# Editing a minibinder against a GNAT family N-acetyltransferase

The target is a GNAT family N-acetyltransferase.

Target sequence: MTEIEQGAWTIRSARADELHLLAAIEIDAFWALHEAGAVACEPTSLPLDVLEQSLAKGLLFVAVDGMDQPFGFVAGLLKDGSVHIAELDVVRRWQKRGVGRRLMKTAIEAARLQGAEGVTLTTDRQVAFNAPFYTSVGFQILDDEERPAVLTQILENELAHGADPARRVAMALRF

Starting binder: MEEVKKLSENPREISDELFYFEFEGDKVKYIYSEVNEEMLEYYTKFKNVEAVLIDGKWFVKIKVR

Folding the sequences together gives this model.
């Protein structure tokens, strides 16, 4: 099958009746990693009440196709005056087209307009293009001395759920 | 193989793939993701994933939290 370039897609706030679709998007993105042999953990998704919190704060955005159907999303959560990116996922068919970058920039602008001090995330330092991608958007890696207590707690929770401490790193973008 | 017992709504299509959702109250309990039959062995290695057949198409049933 020939891949057809889609010319029309946009980003908007998610709707309350779409949250279960975002869980499906998260699962699809997991399958890409699974098919590539890059993950050993079981598939899971953010609980819907976490997505509801993100939506209520105006920090949940979706990428939609020409039929207004979501195919990617970014979920931000307000934590101690900063916006933490809890998820950024794009379905396999739409990956590597700049969708993730635009979703992230949308979340960053939303955080700035809400008066947040900055945006934070955690990521895998061993995935070769993760750090260059987030750095190109304006994030910097935080070492242990720079990392606020809230990010340390987030990393500790990830480790308690099986994340590899040698692979996880916190990053921040300050306004 | 488990026969699908309860689906809340018609399937939803995301990027040409079909999904079903099984709710417990207002919360999603299971997500059914359409897969190729040849991939079932890889996907069902996870404890929270099982194969189901719906209308002649293979899905994986994923318990989510």
């Amino acid at each position: 099958m020939t891949e057809i370039e889609q010319g029309a897609w946009t980003i908007r706030s998610a709707r309350a009746d779409e949250l279960h679709l975002l869980a499906a998007i998260e699962i699809d993105a997991f399958w890409a990693l699974h098919e590539a042999g890059a993950v050993a953990c079981e598939p899971t998704s953010l609980p819907l009440d976490v997505l509801e919190q993100s939506l209520a704060k105006g920090l949940l955005f979706v990428a939609v196709d020409g039929m207004d159907q979501p195919f990617g999303f970014v979920a931000g959560l307000l934590k101690d005056g900063s916006v933490h990116i809890a998820e950024l996922d794009v379905v396999r068919r739409w990956q590597k087209r700049g969708v993730g970058r635009r979703l992230m920039k949308t979340a960053i602008e939303a955080a700035r307009l809400q008066g947040a001090e900055g945006v934070t995330l955690t990521t895998d330092r061993q995935v070769a293009f993760n750090a260059p991608f987030y750095t190109s958007v304006g994030f910097q890696i935080l070492d242990d001395e720079e990392r606020p207590a809230v990010l340390t707690q987030i990393l500790e929770n990830e480790l308690a759920h099986g994340a590899d401490p040698a692979r996880r790193v916190a990053m921040a973008l300050r306004f | 193989m488990e026969e699908v017992k309860k689906l809340s709504e018609n399937p939803r299509e995301i990027s040409d793939e079909l999904f079903y959702f099984e709710f417990e109250g207002d919360k999603v309990k299971y997500i059914y993701s359409e897969v190729n039959e040849e991939m079932l062995e890889y996907y069902t290695k996870f404890k929270n994933v099982e194969a189901v057949l719906i209308d002649g198409k293979w899905f994986v049933k994923i318990k989510v939290r």

All structures and binding effects here are computed rather than measured, and they may be mistaken.

## F21Y

When F21Y is applied to the starting binder, our template, binding is predicted to weaken. The binder's F21 rests against the target's H20, L21 and A24, whereas the mutant cannot be placed reliably. Tyrosine adds only a hydroxyl, which may be costly to bury in this largely nonpolar patch.

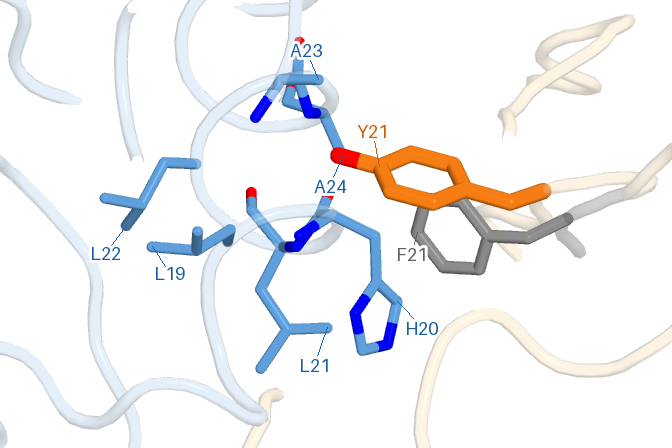
F21Y overlaid on the template's pose near target H20, L21 and A24, with the old side chain gray, the new one orange and target residues blue. Dashes in these pictures mark polar contacts in a single prediction; the text goes by what most predictions agree on, which may be fewer bonds.

## N48I and V49Q

The mutant with N48I and V49Q has lower predicted affinity than the template. Both original loop residues touch the target's P43, and N48 also meets E42 and hydrogen-bonds to the P43 backbone. Isoleucine's side chain cannot make that bond, and glutamine puts a polar group beside the proline. Either could explain the mutant's uncertain placement.

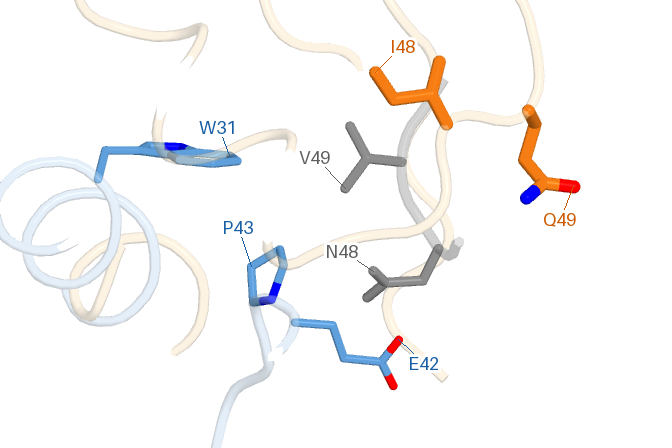
N48I and V49Q overlaid on the template's pose, by target W31, E42 and P43.

## D16P

Modelling D16P suggests poorer binding. The binder's D16 forms a salt bridge with the target's R93. Proline removes the charge and constrains the loop backbone, and either effect might be why no dependable pose emerges.

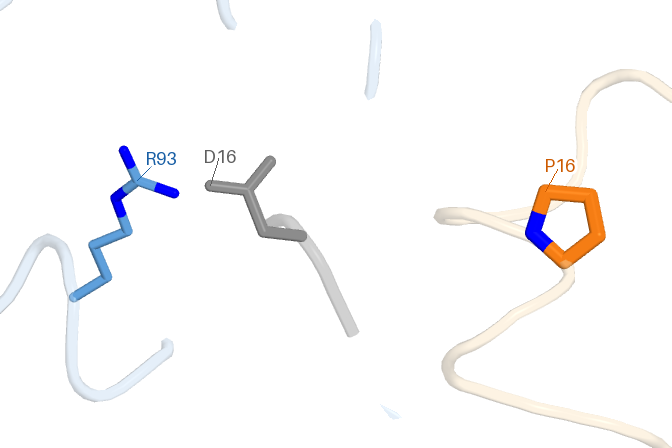
D16P overlaid on the template's pose, beside target R93.

## D26S and F46V

With D26S and F46V, predicted affinity trails the template's. The binder's D26 only grazes the target's L48, while F46 lies against target W31, H34, E42 and P43. The mutant's position is unresolved. Shrinking a well-used ring to valine seems the likelier cause, but the edits are not separated.

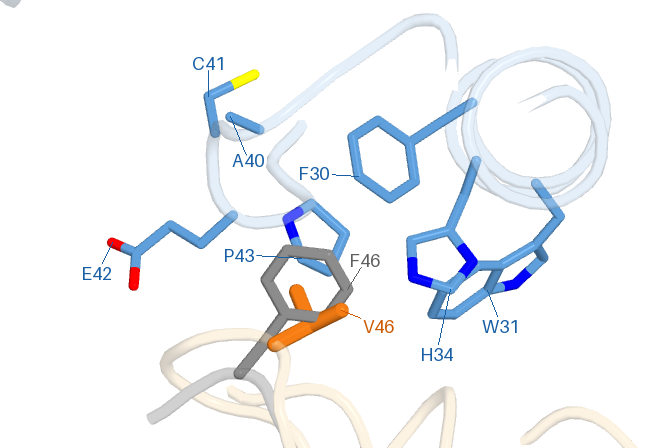
F46V overlaid on the template's pose, among target W31, H34, E42 and P43.

## R65K

R65K leaves predicted affinity about level, and the template is retained. The binder's terminal arginine brushes the target's S45 and P47, and lysine brushes T44 and P47. Binder N48 also stops resting on target P43. Exchanging positive side chains at such a light contact appears to matter little.

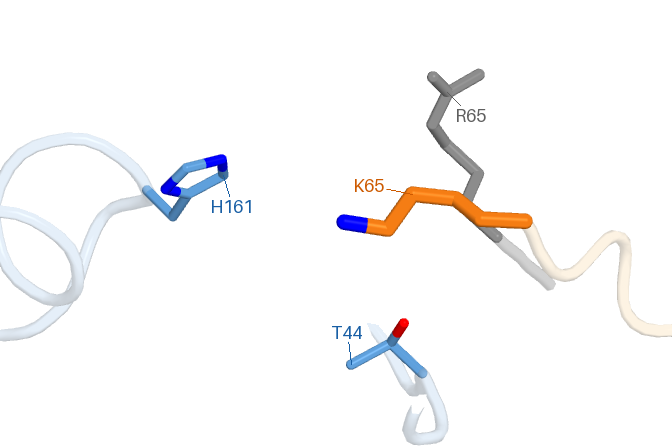
R65K with target T44 and H161.

## Y42L and R65W

For Y42L with R65W, the computed result is a loss of binding. The binder's Y42 leans on the target's H34, a contact the shorter, nonaromatic leucine may not reproduce. Tryptophan meanwhile replaces a lightly engaged charge with a bulky ring. With no trustworthy pose, the loss cannot be assigned to either.

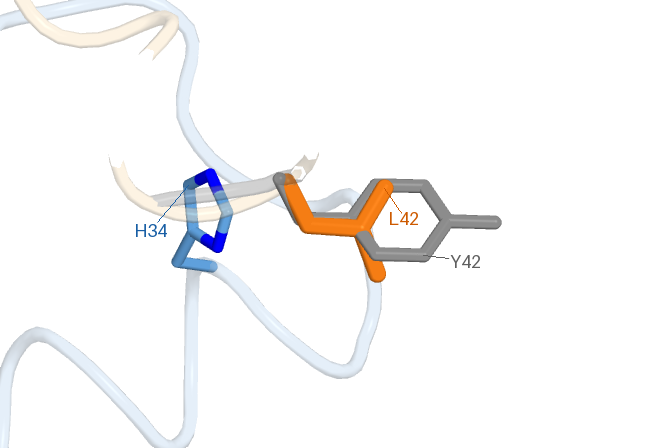
Y42L overlaid on the template's pose, next to target H34.

## D16E and K27L

When D16E and K27L are applied, the hold on the target should weaken. Glutamate keeps the charge that pairs binder D16 with target R93, but its extra length may spoil the geometry. Binder K27 has no lasting target contact in this template. The mutant does not settle into a clear pose, and either edit could be responsible.

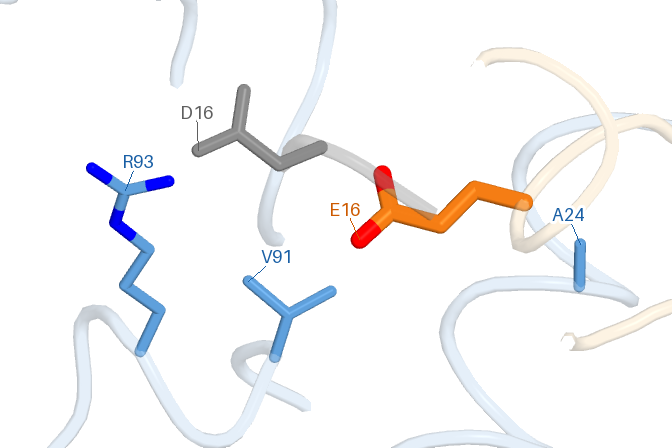
D16E overlaid on the template's pose, near target A24, V91 and R93.

## I14V

The I14V mutant is predicted to bind less well than the template. The binder's I14 sits against I25 on a target helix, and with valine the binder's placement becomes doubtful. Valine is just one carbon smaller, so this hydrophobic contact seems to need isoleucine's full reach.

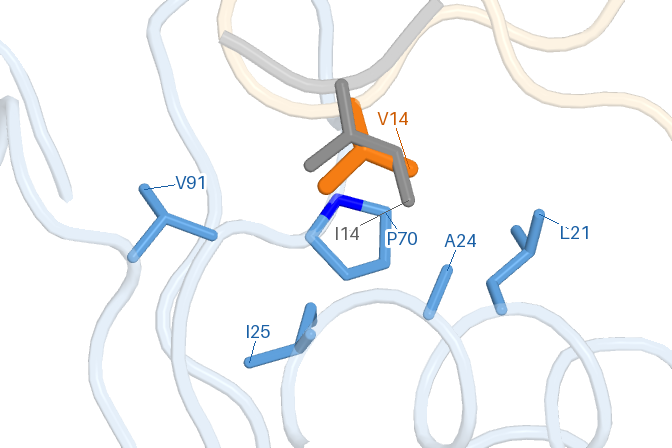
I14V among target L21, A24, I25, P70 and V91.

## S15R and F46Y

Evaluating S15R with F46Y points to poorer predicted binding. The binder's S15 touches the target's R93, so arginine here could bring positive charges together. Tyrosine at binder position 46 adds a hydroxyl where the ring meets target W31, H34, E42 and P43. Both are plausible liabilities, and the ill-defined pose cannot distinguish them.

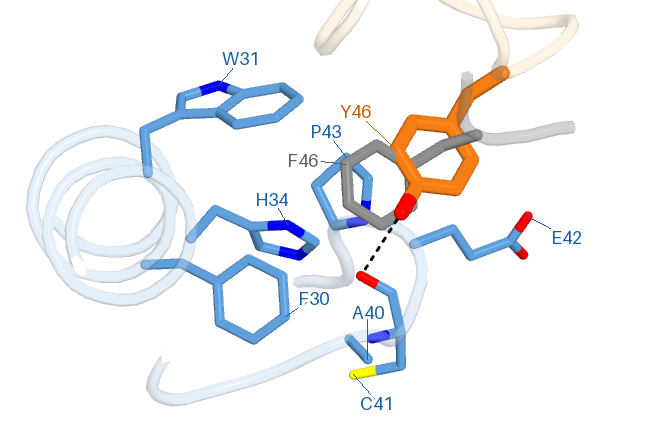
F46Y near target W31, H34, E42 and P43.

## I14V and Y43H

The affinity expected from I14V with Y43H falls below the template's. The binder's Y43 lies on the target's W31 and hydrogen-bonds to E35, and the smaller histidine may do neither as well. No reliable pose is found. Since I14V is unfavorable alone, however, this says little about histidine.

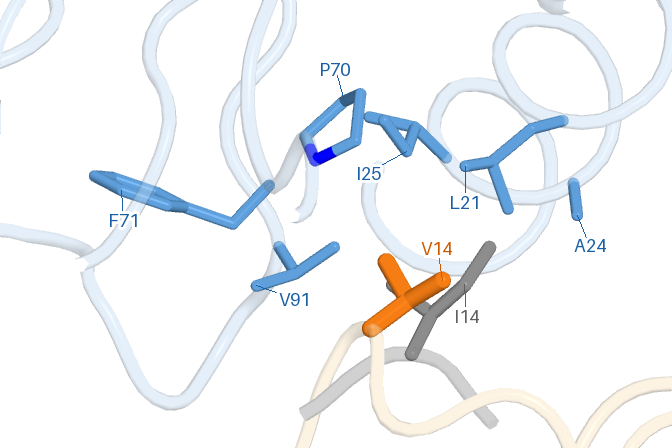
I14V with target L21, I25, F71 and V91.

## M39Q

M39Q brings a large predicted gain in affinity and becomes the template. The binder's M39 only skims the target's E35, whereas glutamine settles against W31 and the binder shifts position.

In the new pose, binder F19 reaches target I27, and binder K27 rests on target L48 and forms a salt bridge with E52. In exchange, binder F46 leaves target H34, and binder N48 loses both its E42 contact and its hydrogen bond to the P43 backbone. Glutamine is similar in length to methionine but polar, which may suit the edge of an interface. The gain probably reflects the whole reseating as well as the local contact.

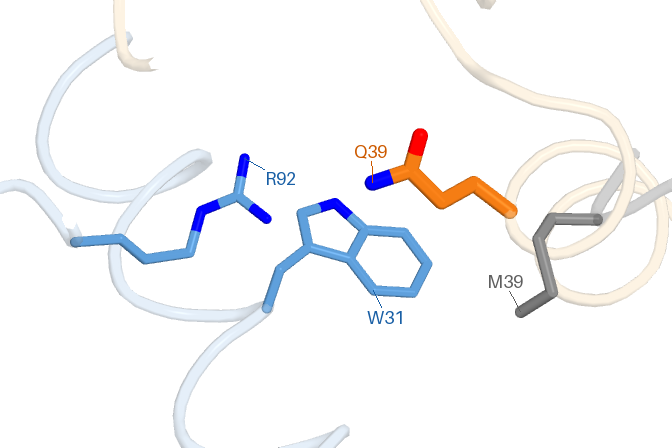
M39Q near target W31 and R92, with the old binder overlaid on the new pose.

## N10A and F46L

For N10A with F46L, the prediction is a large loss of binding relative to the new template. Binder N10 makes no regular target contact, while F46 now lies along the target's C41 and E42. The mutant has no convincing pose. Leucine may cover this loop less well than a flat ring does, though N10A could also disturb the binder's own loop.

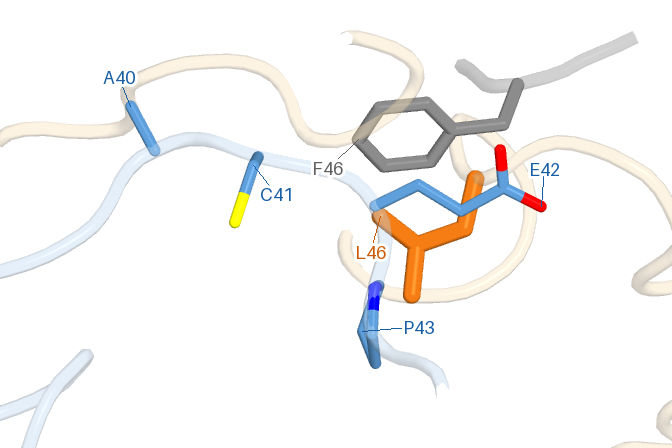
F46L overlaid on the template's pose, by target A40, C41, E42 and P43.

## S15D

When S15D is applied, binding should weaken sharply. In this template the binder's S15 hydrogen-bonds to the target's D28. Aspartate replaces a hydrogen-bond donor with a negative charge facing another, a likely reason the mutant cannot be placed with any certainty.

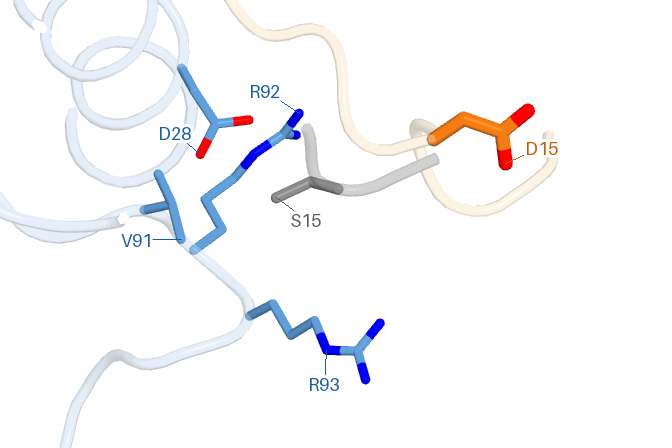
S15D overlaid on the template's pose, near target D28, R92 and R93.

## F23Y

The F23Y mutant has much lower predicted affinity than the template. The binder's F23 presses against the target's H20, but tyrosine makes only glancing contact. Binder K27 and V28 both lose target L48, and the K27 salt bridge to E52 disappears. The added hydroxyl seems to dislodge this whole corner of the interface.

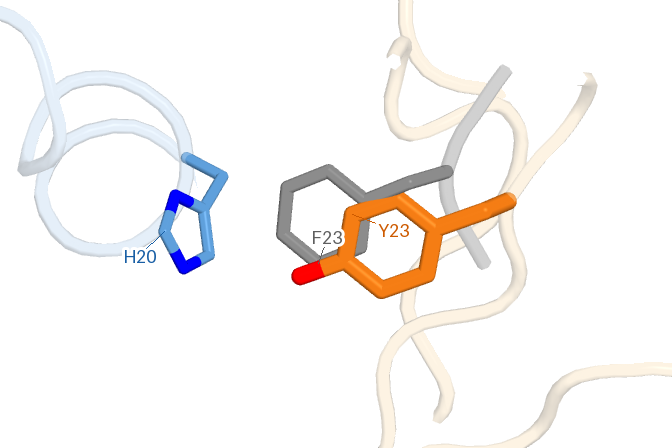
F23Y beside target H20.

## Y43L and I62S

Modelling Y43L with I62S suggests better binding, and both edits enter the template. Leucine keeps the tyrosine's contacts with target W31 and P43, while serine gives up the contact of binder I62 with target I27. Elsewhere, binder S15 gains contact with target R92, and binder Y42 loses a hydrogen bond to the target's A40 backbone. These contacts do not readily explain the gain, and neither edit can be credited alone.

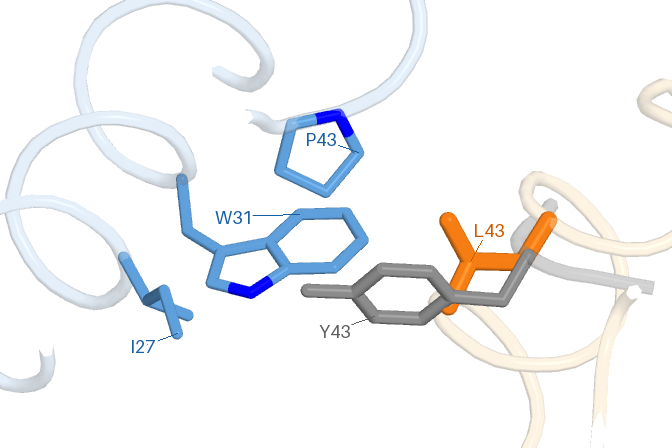
Y43L with target I27, W31 and P43.

## K27L

The affinity predicted for K27L falls far short of the template's. Since the pose shifted, the binder's K27 has laid its chain against target L48 and paired its charge with E52. Leucine could offer the nonpolar contact but not the salt bridge, and the mutant's pose is uncertain. The charge therefore appears important in this arrangement.

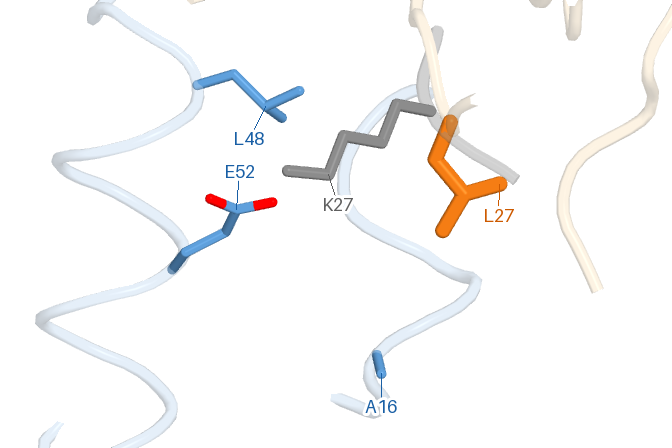
K27L overlaid on the template's pose, near target L48 and E52.

## E3P and L43Y

E3P with L43Y gives a predicted gain in affinity, and both edits are carried forward. Binder position 3 has no persistent target contact before or after. The restored tyrosine meets target W31 and P43 as leucine did, and neighboring binder Y42 gains contact with target C41. The larger ring may help seat the helix, or proline may act through the binder's own structure. The pair leaves that open.

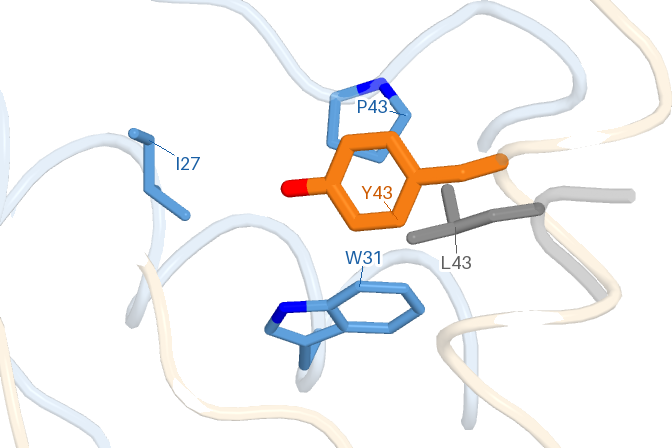
L43Y with target I27, W31 and P43.

## E17V

For E17V, the computed outcome is weaker binding than the template's. The binder's E17 lies near the like-charged target D28 but forms a salt bridge with R92. Valine removes both interactions and hardly reaches R92. Binder S15 also loses R92, although binder R12 gains a hydrogen bond to target Q69. The salt bridge seems to be worth more than the repulsion costs.

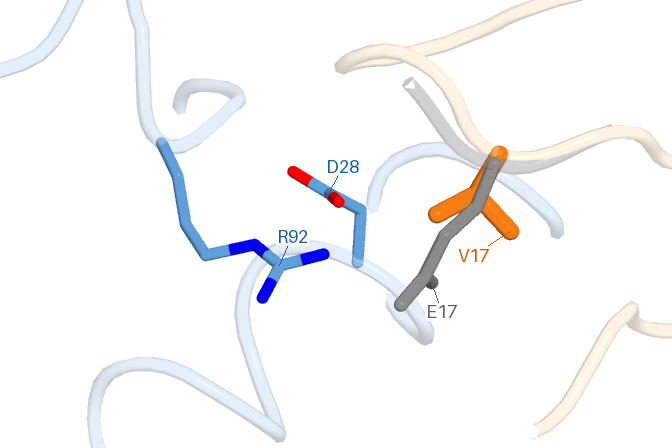
E17V with target D28 and R92.

## R12Y and I31Y

When R12Y and I31Y are applied, binding is expected to weaken greatly. The binder's R12 lies along target L21 and hydrogen-bonds to the P70 backbone, while binder I31 fits against target A23 and I27. Tyrosine may miss the hydrogen bond at the first site and crowd the second. No credible pose remains to tell these possibilities apart.

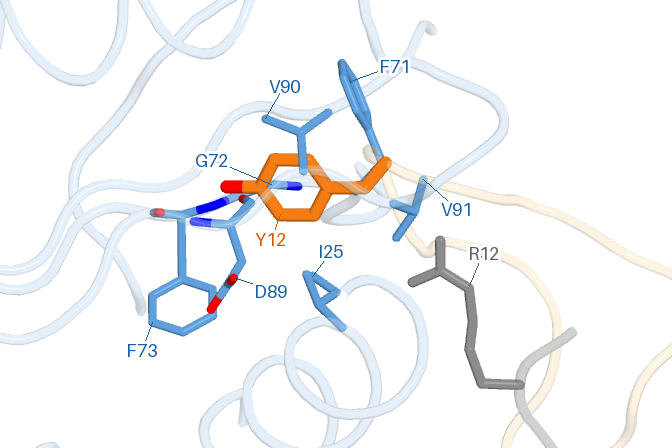
R12Y overlaid on the template's pose, near target I25, F71 and V91.

## The best design and what the target favors

The best design carries E3P, M39Q and I62S, and is predicted to bind far better than the start, with a confidently modelled interface.

Final binder: MEPVKKLSENPREISDELFYFEFEGDKVKYIYSEVNEEQLEYYTKFKNVEAVLIDGKWFVKSKVR

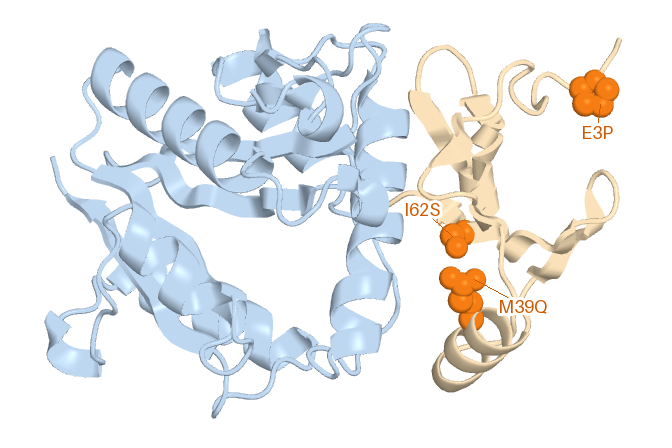
The whole final complex, with the target pale blue, the binder pale orange and side chains that differ from the start as orange spheres.

The predictions favor closely fitted hydrophobic side chains on the binder's strands. I14, F19, F21, F23, V28 and I31 together cover the target's helical surface from H20 to D28. Shortening I14 or adding a hydroxyl to F21 or F23 is disfavored.

Around that core, they favor matched polar partners: binder K27 for target E52, E17 for R92, a small hydrogen-bond donor at 15 for D28, and R12 for the P70 backbone. Avoid a negative charge at binder position 15 and nonpolar replacements for K27 or E17, even though E17 sits near a like charge.

On the binder's helix, the predictions favor glutamine at 39 against target W31, the only single edit to give a gain. Y42, Y43 and F46 span target W31 and the loop from A40 to P43, and adjacent binder K47 pairs with target E42. Position 43 also accommodates leucine. Positions 42 and 46 are best left as they are, although their replacements come only in paired edits. Because one edit can reseat this binder, judge each position by its contacts in the current pose.